Designing a nanobody against a UspA domain-containing protein

How does a binder grip a surface where charged side chains lie among greasy ones? Covering nonpolar groups is favorable, but covering a charge costs energy unless a partner replaces the lost water. A largely helical site on the UspA domain-containing protein of Liquorilactobacillus nagelii poses this problem.

Target: MTQPYQRILFATDQSENNITALERTAEYANKNNIQLDILYVLDPAIAGFGNTQIELSSESLYHLEEKSIGQLEIIKRRLIISGSSIYQVHVHLRIGDPRIIVAQEFPTEYQNDLIVLSSSRKNHLQRFFTGSVSSYVIKNAQADVVVMH

Starting nanobody: DVQLVESGGGLVQPGGSLRLSCAYSGSIYNILALDWYRQAPGKERELVAGIIKDYNIGADSTNYADSVKGRFTISRDSAKNTVYLQMNSLKPEDTAVYYCNADKYRGLYTEDYWGQGTQVTVSS

Computed backbone of the complex, before any changes:
Amino acid sequence: MTQPYQRILFATDQSENNITALERTAEYANKNNIQLDILYVLDPAIAGFGNTQIELSSESLYHLEEKSIGQLEIIKRRLIISGSSIYQVHVHLRIGDPRIIVAQEFPTEYQNDLIVLSSSRKNHLQRFFTGSVSSYVIKNAQADVVVMH
Amino acid sequence: DVQLVESGGGLVQPGGSLRLSCAYSGSIYNILALDWYRQAPGKERELVAGIIKDYNIGADSTNYADSVKGRFTISRDSAKNTVYLQMNSLKPEDTAVYYCNADKYRGLYTEDYWGQGTQVTVSS
């Protein structure tokens, strides 16, 4: 078996720069019949706990989760309209430490053999900054890692 | 948990019009997207038109496949729990089974629910 990849994980911060990189990744996956998982990780330390002024009720967390997965569905829709298969593009939300989830937990669950990261944009709400995530994933992931700029 | 029933399909001549309806019911409060898909013989199911909650504008947004822009219009009547697809200027290439889909928020993921489909045939 010499096909380079079967299942790609794209870790997104949902920034504008991420969308361009994601579209290129999706095009590659589509042409090569590769499964694509698009993952956003809500980090409670940044979204709620890091801001301390935000009440972390079950209702507030639910709304933030719904908003986040809704934005992922808009991204998926854009890719499908551009030619991606509804059977091959999947969106996911996780809550926790994005370093550990992207490097280890998610790829163990979904058997991703390639992890694609995009470099962070400056000042995109800081809540979803992924700079240290890239460094951690490169060092600790068992899957191949590509960083797109 | 979400029930979807399509209606309004049929046989129509090229240039004609049809209006499809999709009644949705059940546990509907977490629906993020309501879409029309179609599947022609020998082809993959493709998105035709959709309505999705768009948190960037604080309202629903609509999307259309390039092949149907300007000819098809998706709309929603929330009081009747019904989504519509108005199809004008129909072409033989629009012949397909049309499916309604609801994409429901389930916490860390979404779950798709599909209707049974309704046949649209555009034949000269």
């Amino acid at each position: 078996m010499t096909q380079p990849y079967q299942r790609i994980l794209f870790a997104t911060d949902q920034s504008e720069n991420n969308i361009t990189a994601l579209e290129r990744t999706a095009e590659y996956a589509n042409k090569n019949n590769i499964q694509l998982d698009i993952l956003y990780v809500l980090d409670p330390a940044i979204a709620g706990f890091g801001n301390t002024q935000i009440e972390l009720s079950s209702e507030s967390l639910y709304h933030l989760e719904e908003k986040s997965i809704g934005q992922l569905e808009i991204i998926k829709r854009r890719l499908i309209i551009s030619g991606s298969s509804i059977y091959q593009v999947h969106v996911h939300l996780r809550i926790g430490d994005p370093r550990i989830i992207v490097a280890q937990e998610f790829p163990t669950e979904y058997q991703n053999d390639l992890i694609v990261l995009s470099s962070s944009r400056k000042n995109h709400l800081q809540r979803f900054f992924t700079g240290s995530v890239s460094s951690y994933v490169i060092k600790n992931a068992q899957a191949d890692v590509v960083v797109m700029h | 948990d979400v029930q979807l029933v399509e209606s309004g399909g049929g046989l129509v001549q090229p240039g004609g019009s049809l209006r499809l309806s999709c009644a949705y019911s059940g546990s509907i409060y977490n629906i993020l997207a309501l879409d029309w898909y179609r599947q022609a013989p020998g082809k993959e199911r493709e998105l035709v038109a959709g309505i999705i909650k768009d948190y960037n504008i604080g309202a629903d947004s609509t999307n259309y496949a390039d092949s149907v822009k300007g000819r098809f219009t998706i709309s929603r009547d929330s009081a009747k729990n019904t989504v519509y697809l108005q199809m004008n200027s129909l072409k033989p290439e629009d012949t397909a089974v049309y499916y309604c889909n609801a994409d429901k928020y389930r916490g860390l993921y979404t779950e798709d629910y599909w209707g049974q489909g309704t046949q649209v045939t555009v034949s000269s």

All structures and binding outcomes here are computed by a model, not measured. Numbering is sequential along each chain, not by an antibody scheme. Substitutions are always in the binder, and each mutant is built on and compared with the baseline, the best design so far.

1. In the binder, CDR2 Asp54 rests on target Ile74, and CDR3 Tyr105 lies against target Glu65, Glu66 and Ile69. What do D54P and Y105F do together?

Result: Predicted binding is far weaker, and the model cannot place the binder reliably. Proline may distort CDR2, but its effect cannot be separated from the loss of the tyrosine hydroxyl.

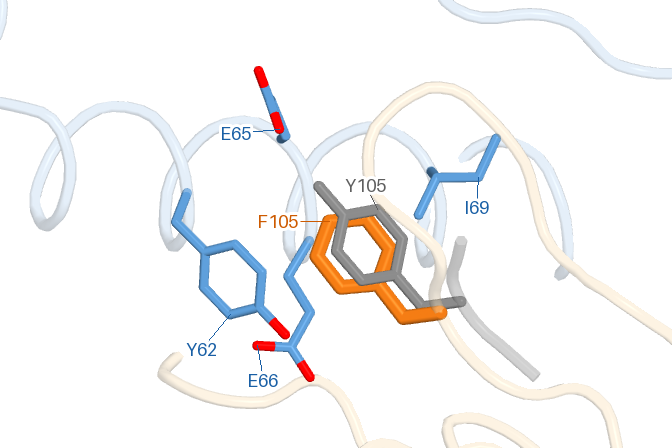
Y105F beside target Tyr62, Glu65, Glu66 and Ile69, with the old side chain gray, the new one orange and target residues blue. The close-ups each come from a single predicted structure, whose polar contacts are dashed; a bond that most other predictions lack is treated as absent in the text.

2. Asp35 in CDR1 forms a salt bridge with target Arg77. What follows from D35G?

Result: The substitution is predicted to be very harmful, leaving no dependable complex. Glycine removes the arginine's charge partner, which suggests that this pair anchors the interface.

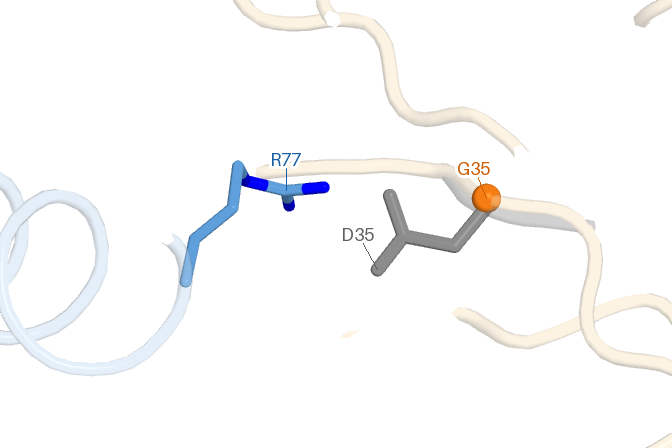
D35G, laid onto the baseline's pose, with target Arg77.

3. Leu32 in CDR1 only grazes target Glu66, Ile69 and Gly70. How does L32N fare?

Result: By the model, this mutant is much less likely to bind, and its position is uncertain. Asparagine is similar in size but polar, so leucine's nonpolar character may matter more than its light contacts suggest.

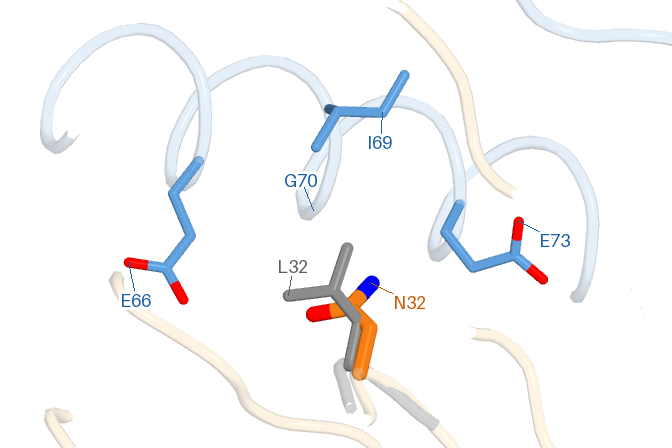
L32N near target Glu66, Ile69, Gly70 and Glu73.

4. What if L32R puts a positive charge where the same leucine brushes target Glu66?

Result: Predicted binding is again far weaker, with no trustworthy placement. Any attraction to the glutamate is probably outweighed by the cost of fitting a long, charged group against the helix.

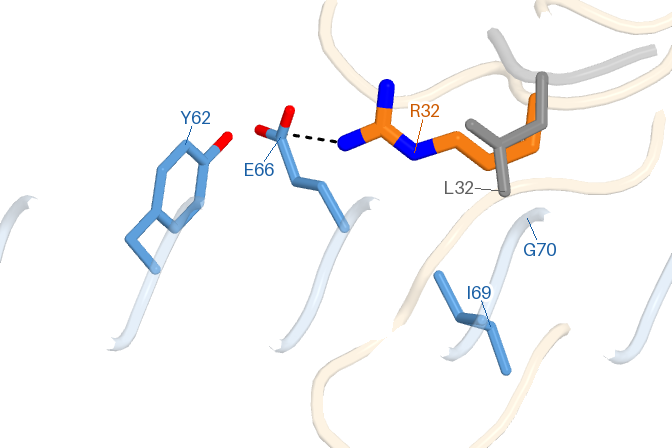
L32R near target Tyr62, Glu66, Ile69 and Gly70.

5. D54Y enlarges the residue on target Ile74, while Y105T shrinks the one on target Glu65, Glu66 and Ile69. What is the net effect?

Result: The pair is predicted to be very harmful, and no clear binding mode emerges. Crowding in CDR2, lost packing in CDR3 or both could be responsible.

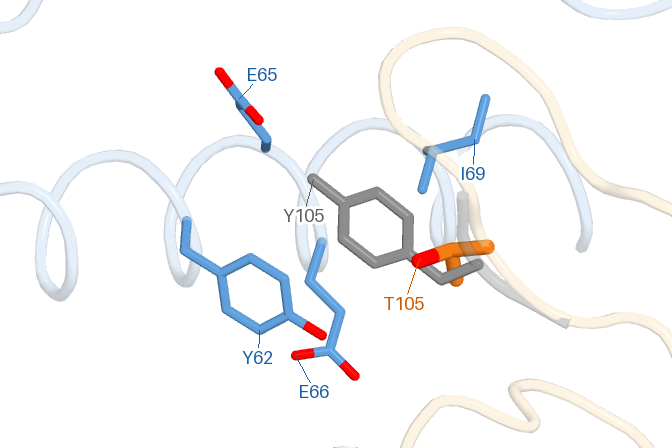
Y105T, overlaid on the baseline's pose, with target Tyr62, Glu65, Glu66 and Ile69.

6. Tyr109 in CDR3 makes glancing contact with target Ile69. What happens when Y109G removes its side chain?

Result: The substitution is predicted to be harmless but brings no gain, so it is not kept. Glycine still skims target Ile69, and the ring apparently contributes little.

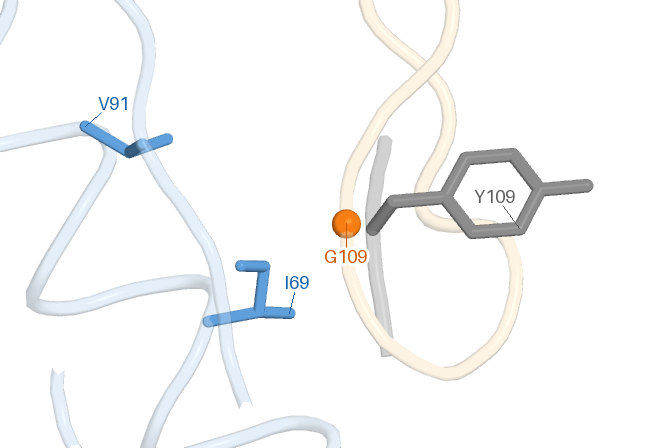
Y109G with target Ile69 and Val91.

7. Binder Tyr105 lies over target Glu65, Glu66 and Ile69. What does Y105R do?

Result: Predicted binding is stronger, and this mutant becomes the baseline. Arg105 forms a salt bridge with target Glu65 and presses against target Tyr62, Glu66 and Ile69. Binder Leu108 also gains contact with target Glu65, while binder Arg45 leaves target Ile86. The charge pair and the reach to the target's tyrosine may both contribute.

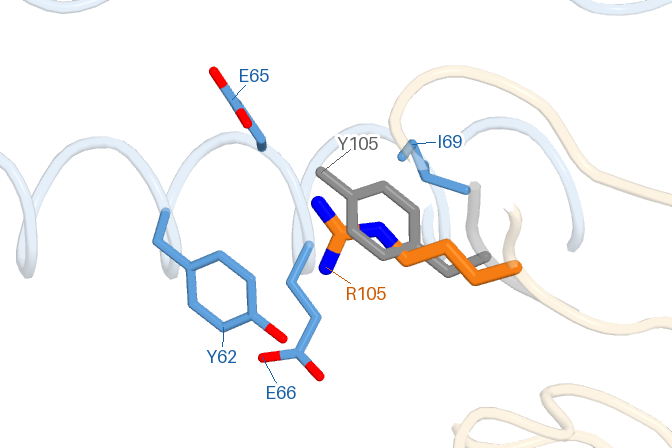
Y105R with target Tyr62, Glu65, Glu66 and Ile69.

8. Binder Asp54 contacts target Ile74, and CDR3 Asp103 sits near the like charge of target Glu73. How do D54L and D103N compare with the baseline?

Result: Predicted binding is about the same, and the baseline stands. Leu54 only brushes target Ile74, and Asn103 lightly touches target Glu73 and Arg77. Some packing is gained elsewhere, but hydrogen bonds to target Gln71 and Arg77 disappear, perhaps offsetting any relief from repulsion.

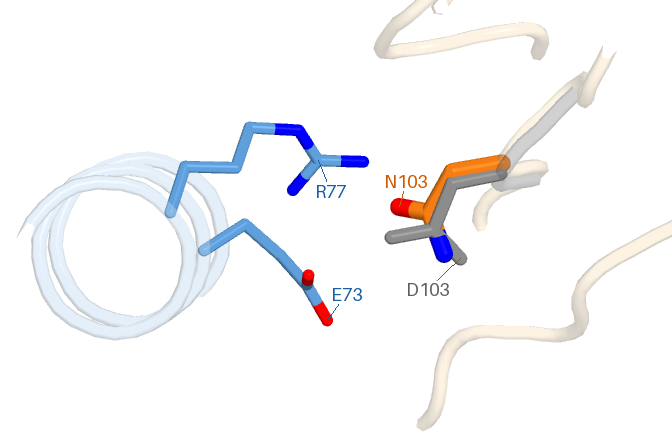
D103N with target Glu73 and Arg77.

9. Binder Asp35 pairs with target Arg77, and CDR2 Asn56 hydrogen-bonds to target Gln71. What comes of D35Y with N56L?

Result: The model finds binding much less likely and settles on no convincing arrangement. Neither new side chain can reproduce the old interaction. Given mutant 2, losing the aspartate may be enough to explain this.

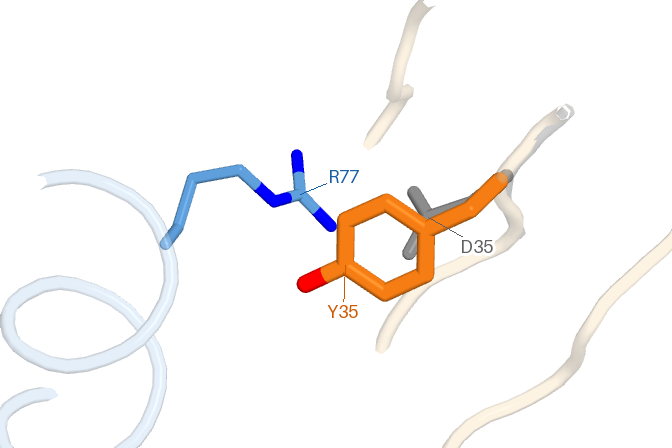
D35Y, superimposed on the baseline's pose, with target Arg77.

10. Tyr55 in CDR2 hydrogen-bonds to target Glu66 and lies along target Glu66, Lys67 and Gly70, while binder Arg105 pairs with target Glu65. What do Y55F and R105F do?

Result: Together they are predicted to be helpful, and both enter the baseline. Phe55 contacts target Glu66 and Lys67, and Phe105 covers target Tyr62, Glu65, Glu66 and Ile69. Both old polar links go, but among other shifts binder Lys53 gains a salt bridge to target Glu66. The rings plausibly suit the hydrocarbon stems of these charged residues, though neither substitution can be credited alone.

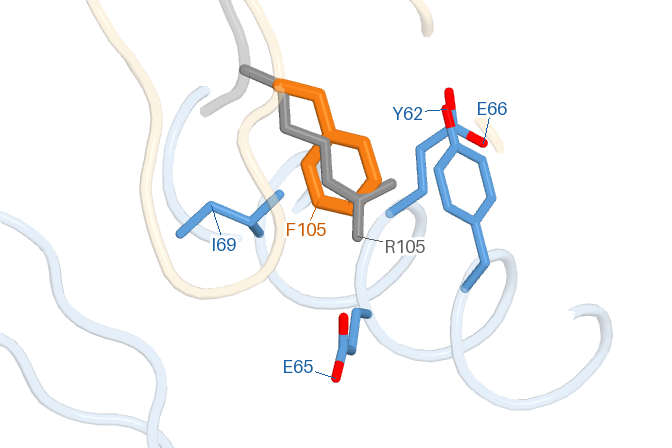
R105F with target Tyr62, Glu65, Glu66 and Ile69.

11. Binder Leu32 still skims target Glu66, Ile69 and Gly70. What is the effect of L32Y?

Result: Predicted binding is far weaker, with no reliable complex. The ring may be too bulky. With mutants 3 and 4, this suggests a space suited to a medium-sized nonpolar side chain.

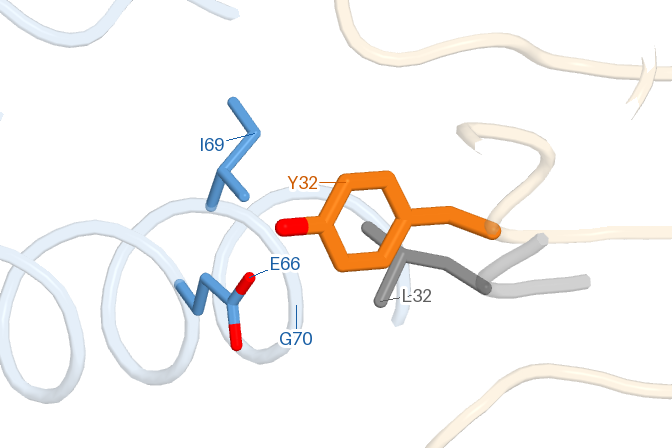
L32Y with target Glu66, Ile69 and Gly70.

12. Binder Asp103, still near target Glu73, now also forms a salt bridge with target Arg77. How does D103Y fare?

Result: It is predicted to be harmful. Tyr103 lies against target Glu73 and hydrogen-bonds to it, but binder Thr110 loses its own bond to that glutamate. The salt bridge also goes, as does binder Leu47's packing against target Arg77 and Ile81. The large ring seems to disturb its neighbors.

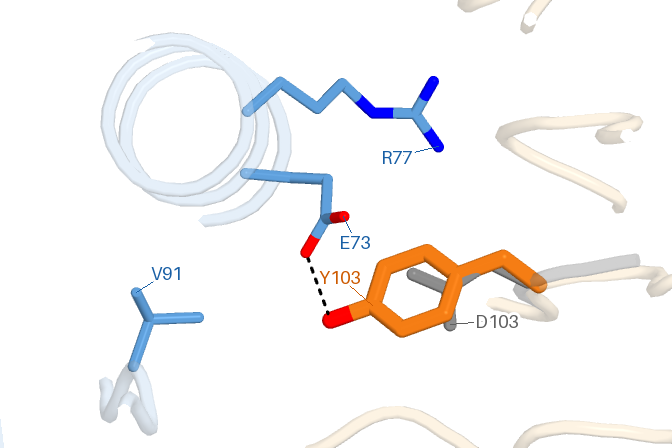
D103Y with target Glu73, Arg77 and Val91.

13. L32T shortens the residue grazing target Glu66, Ile69 and Gly70, and D103W enlarges the one beside target Glu73 and Arg77. What happens?

Result: By the model, binding is much less likely, and the binder has no definite placement. Either substitution could be responsible, since earlier mutants disfavor both replacing the leucine and adding a ring at 103.

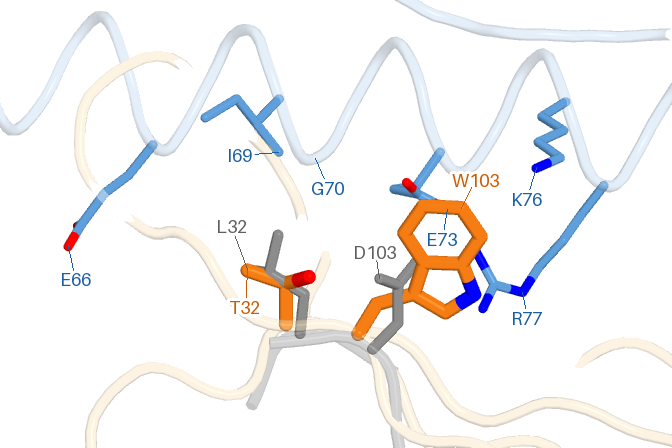
D103W and L32T with target Glu66, Ile69, Gly70, Glu73, Lys76 and Arg77.

14. Lys53 in CDR2 pairs with target Glu66, and CDR3 Leu108 nestles against target Glu65, Leu93 and Ile95. What do K53F and L108K do?

Result: They are predicted to be very harmful, yielding no credible pose. A charge on the target's greasy strand is a likely cause, although the lost salt bridge may add to it.

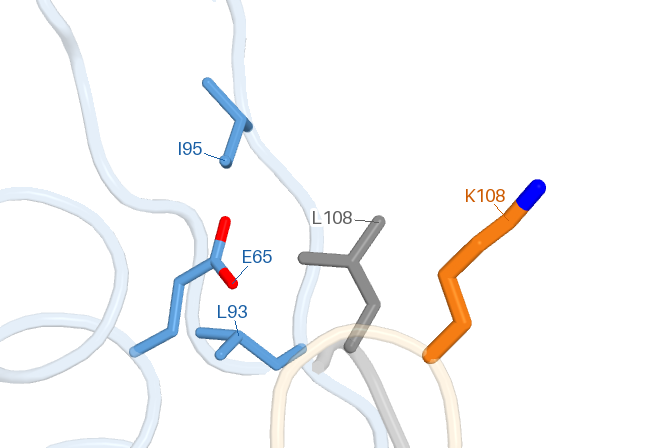
L108K, laid onto the baseline's pose, with target Glu65, Leu93 and Ile95.

15. Binder Leu32 brushes the target helix, and CDR3 Gly107 lightly touches target Glu65, Ile69 and Leu93. What about L32T with G107P?

Result: Predicted binding is far weaker, and the complex is too uncertain to interpret. Threonine may fill leucine's space poorly, or proline may forbid a backbone turn that glycine allows.

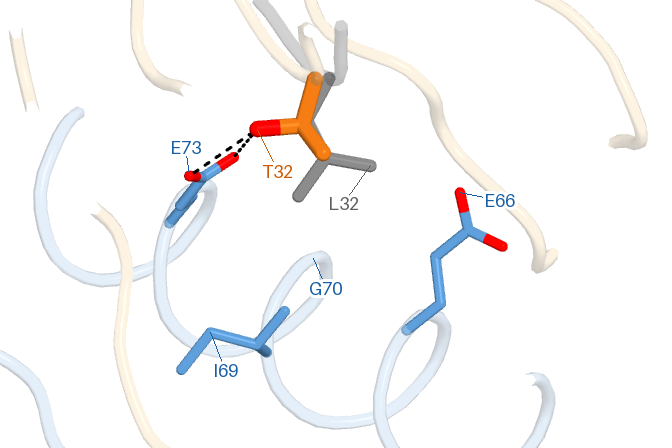
L32T with target Glu66, Ile69, Gly70 and Glu73.

16. Binder Leu108 covers target Glu65, Leu93 and Ile95, while CDR3 Thr110 contacts target Ile69 and hydrogen-bonds to target Glu73. How do L108A and T110R fare?

Result: The model rates this mutant much less likely to bind. Ala108 retains only target Leu93. Arg110 forms a salt bridge with target Glu73 but approaches the positive target Lys76, and binder Asp103 loses its bridge to target Arg77. Lost packing and new repulsion probably outweigh the new pair.

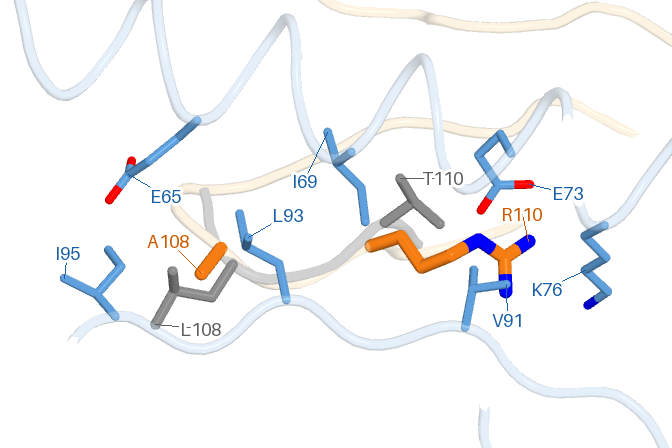
T110R and L108A with target Glu65, Ile69, Glu73, Lys76, Leu93 and Ile95.

17. Asn30 in CDR1 just reaches target Tyr62, and CDR2 Ile52 sits against target Glu73, Ile74 and Arg77. What follows from N30L with I52V?

Result: Predicted binding is weaker. Leu30 only grazes target Tyr62 and Glu66, Val52 loses target Glu73, and binder Lys53 no longer pairs with target Glu66. The shorter valine may leave a gap, though its effect is not isolated.

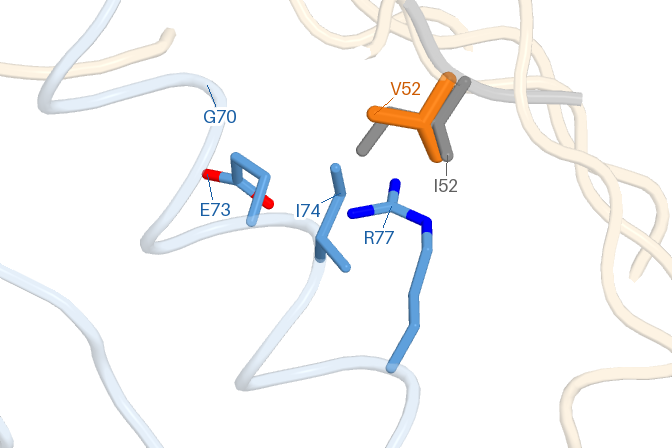
I52V with target Gly70, Glu73, Ile74 and Arg77.

18. Binder Asn30 skims target Tyr62, and binder Asp103 lies near target Glu73 while pairing with target Arg77. What do N30T and D103N do?

Result: The pair is predicted to be helpful and joins the baseline. Thr30 still skims target Tyr62, and Asn103 lightly touches target Glu73 and Arg77. The salt bridges from binder positions 53 and 103 are lost. Removing repulsion without adding bulk may explain the gain, but D103N is never tested alone, and with D54L it makes no clear difference.

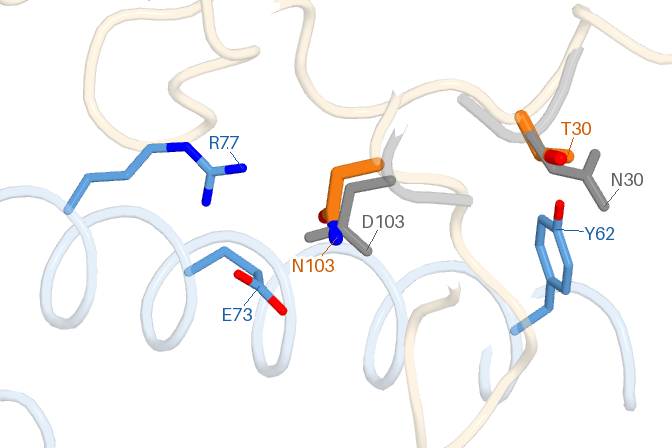
D103N and N30T with target Tyr62, Glu73 and Arg77.

Mutant 18 is the best design overall. It differs from the start by N30T, Y55F, D103N and Y105F, its predicted binding is far stronger, and the model is confident of its interface.

Final nanobody: DVQLVESGGGLVQPGGSLRLSCAYSGSIYTILALDWYRQAPGKERELVAGIIKDFNIGADSTNYADSVKGRFTISRDSAKNTVYLQMNSLKPEDTAVYYCNANKFRGLYTEDYWGQGTQVTVSS

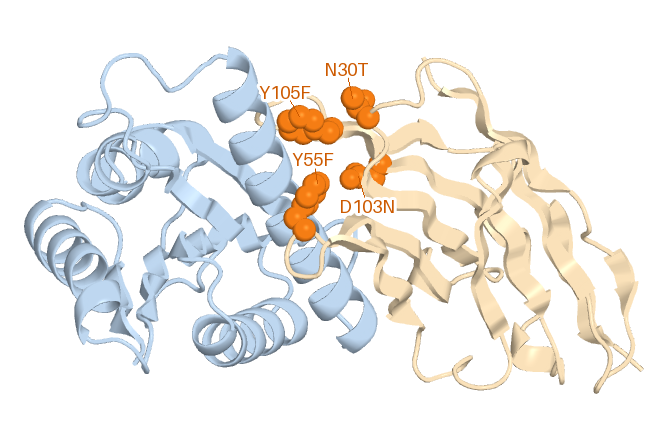
The final complex, with the target pale blue, the binder pale orange and side chains that differ from the start as orange spheres.

The predictions favor a charge anchor amid broad nonpolar packing. In the binder, that means acidic Asp35 facing target Arg77, aliphatic Leu32 and Ile52 along the helix, and Leu108 on target Leu93 and Ile95. Phenylalanines at binder positions 55 and 105 do well together, and arginine also suits 105. Small polar residues suit the area around target Glu73, with binder Thr110 hydrogen-bonding to it and neutral Asn103 nearby. Framework Tyr37, Arg45 and Leu47 cover target Ile80, Ile81 and Ile86, although no mutant tests them.

The same predictions argue against replacing binder Leu32 or Asp35 and against a large ring at 103. Less certainly, because the evidence comes from paired substitutions, they disfavor shortening 52, 105 or 108, putting a positive charge at 108 or 110, and placing proline at 54 or 107.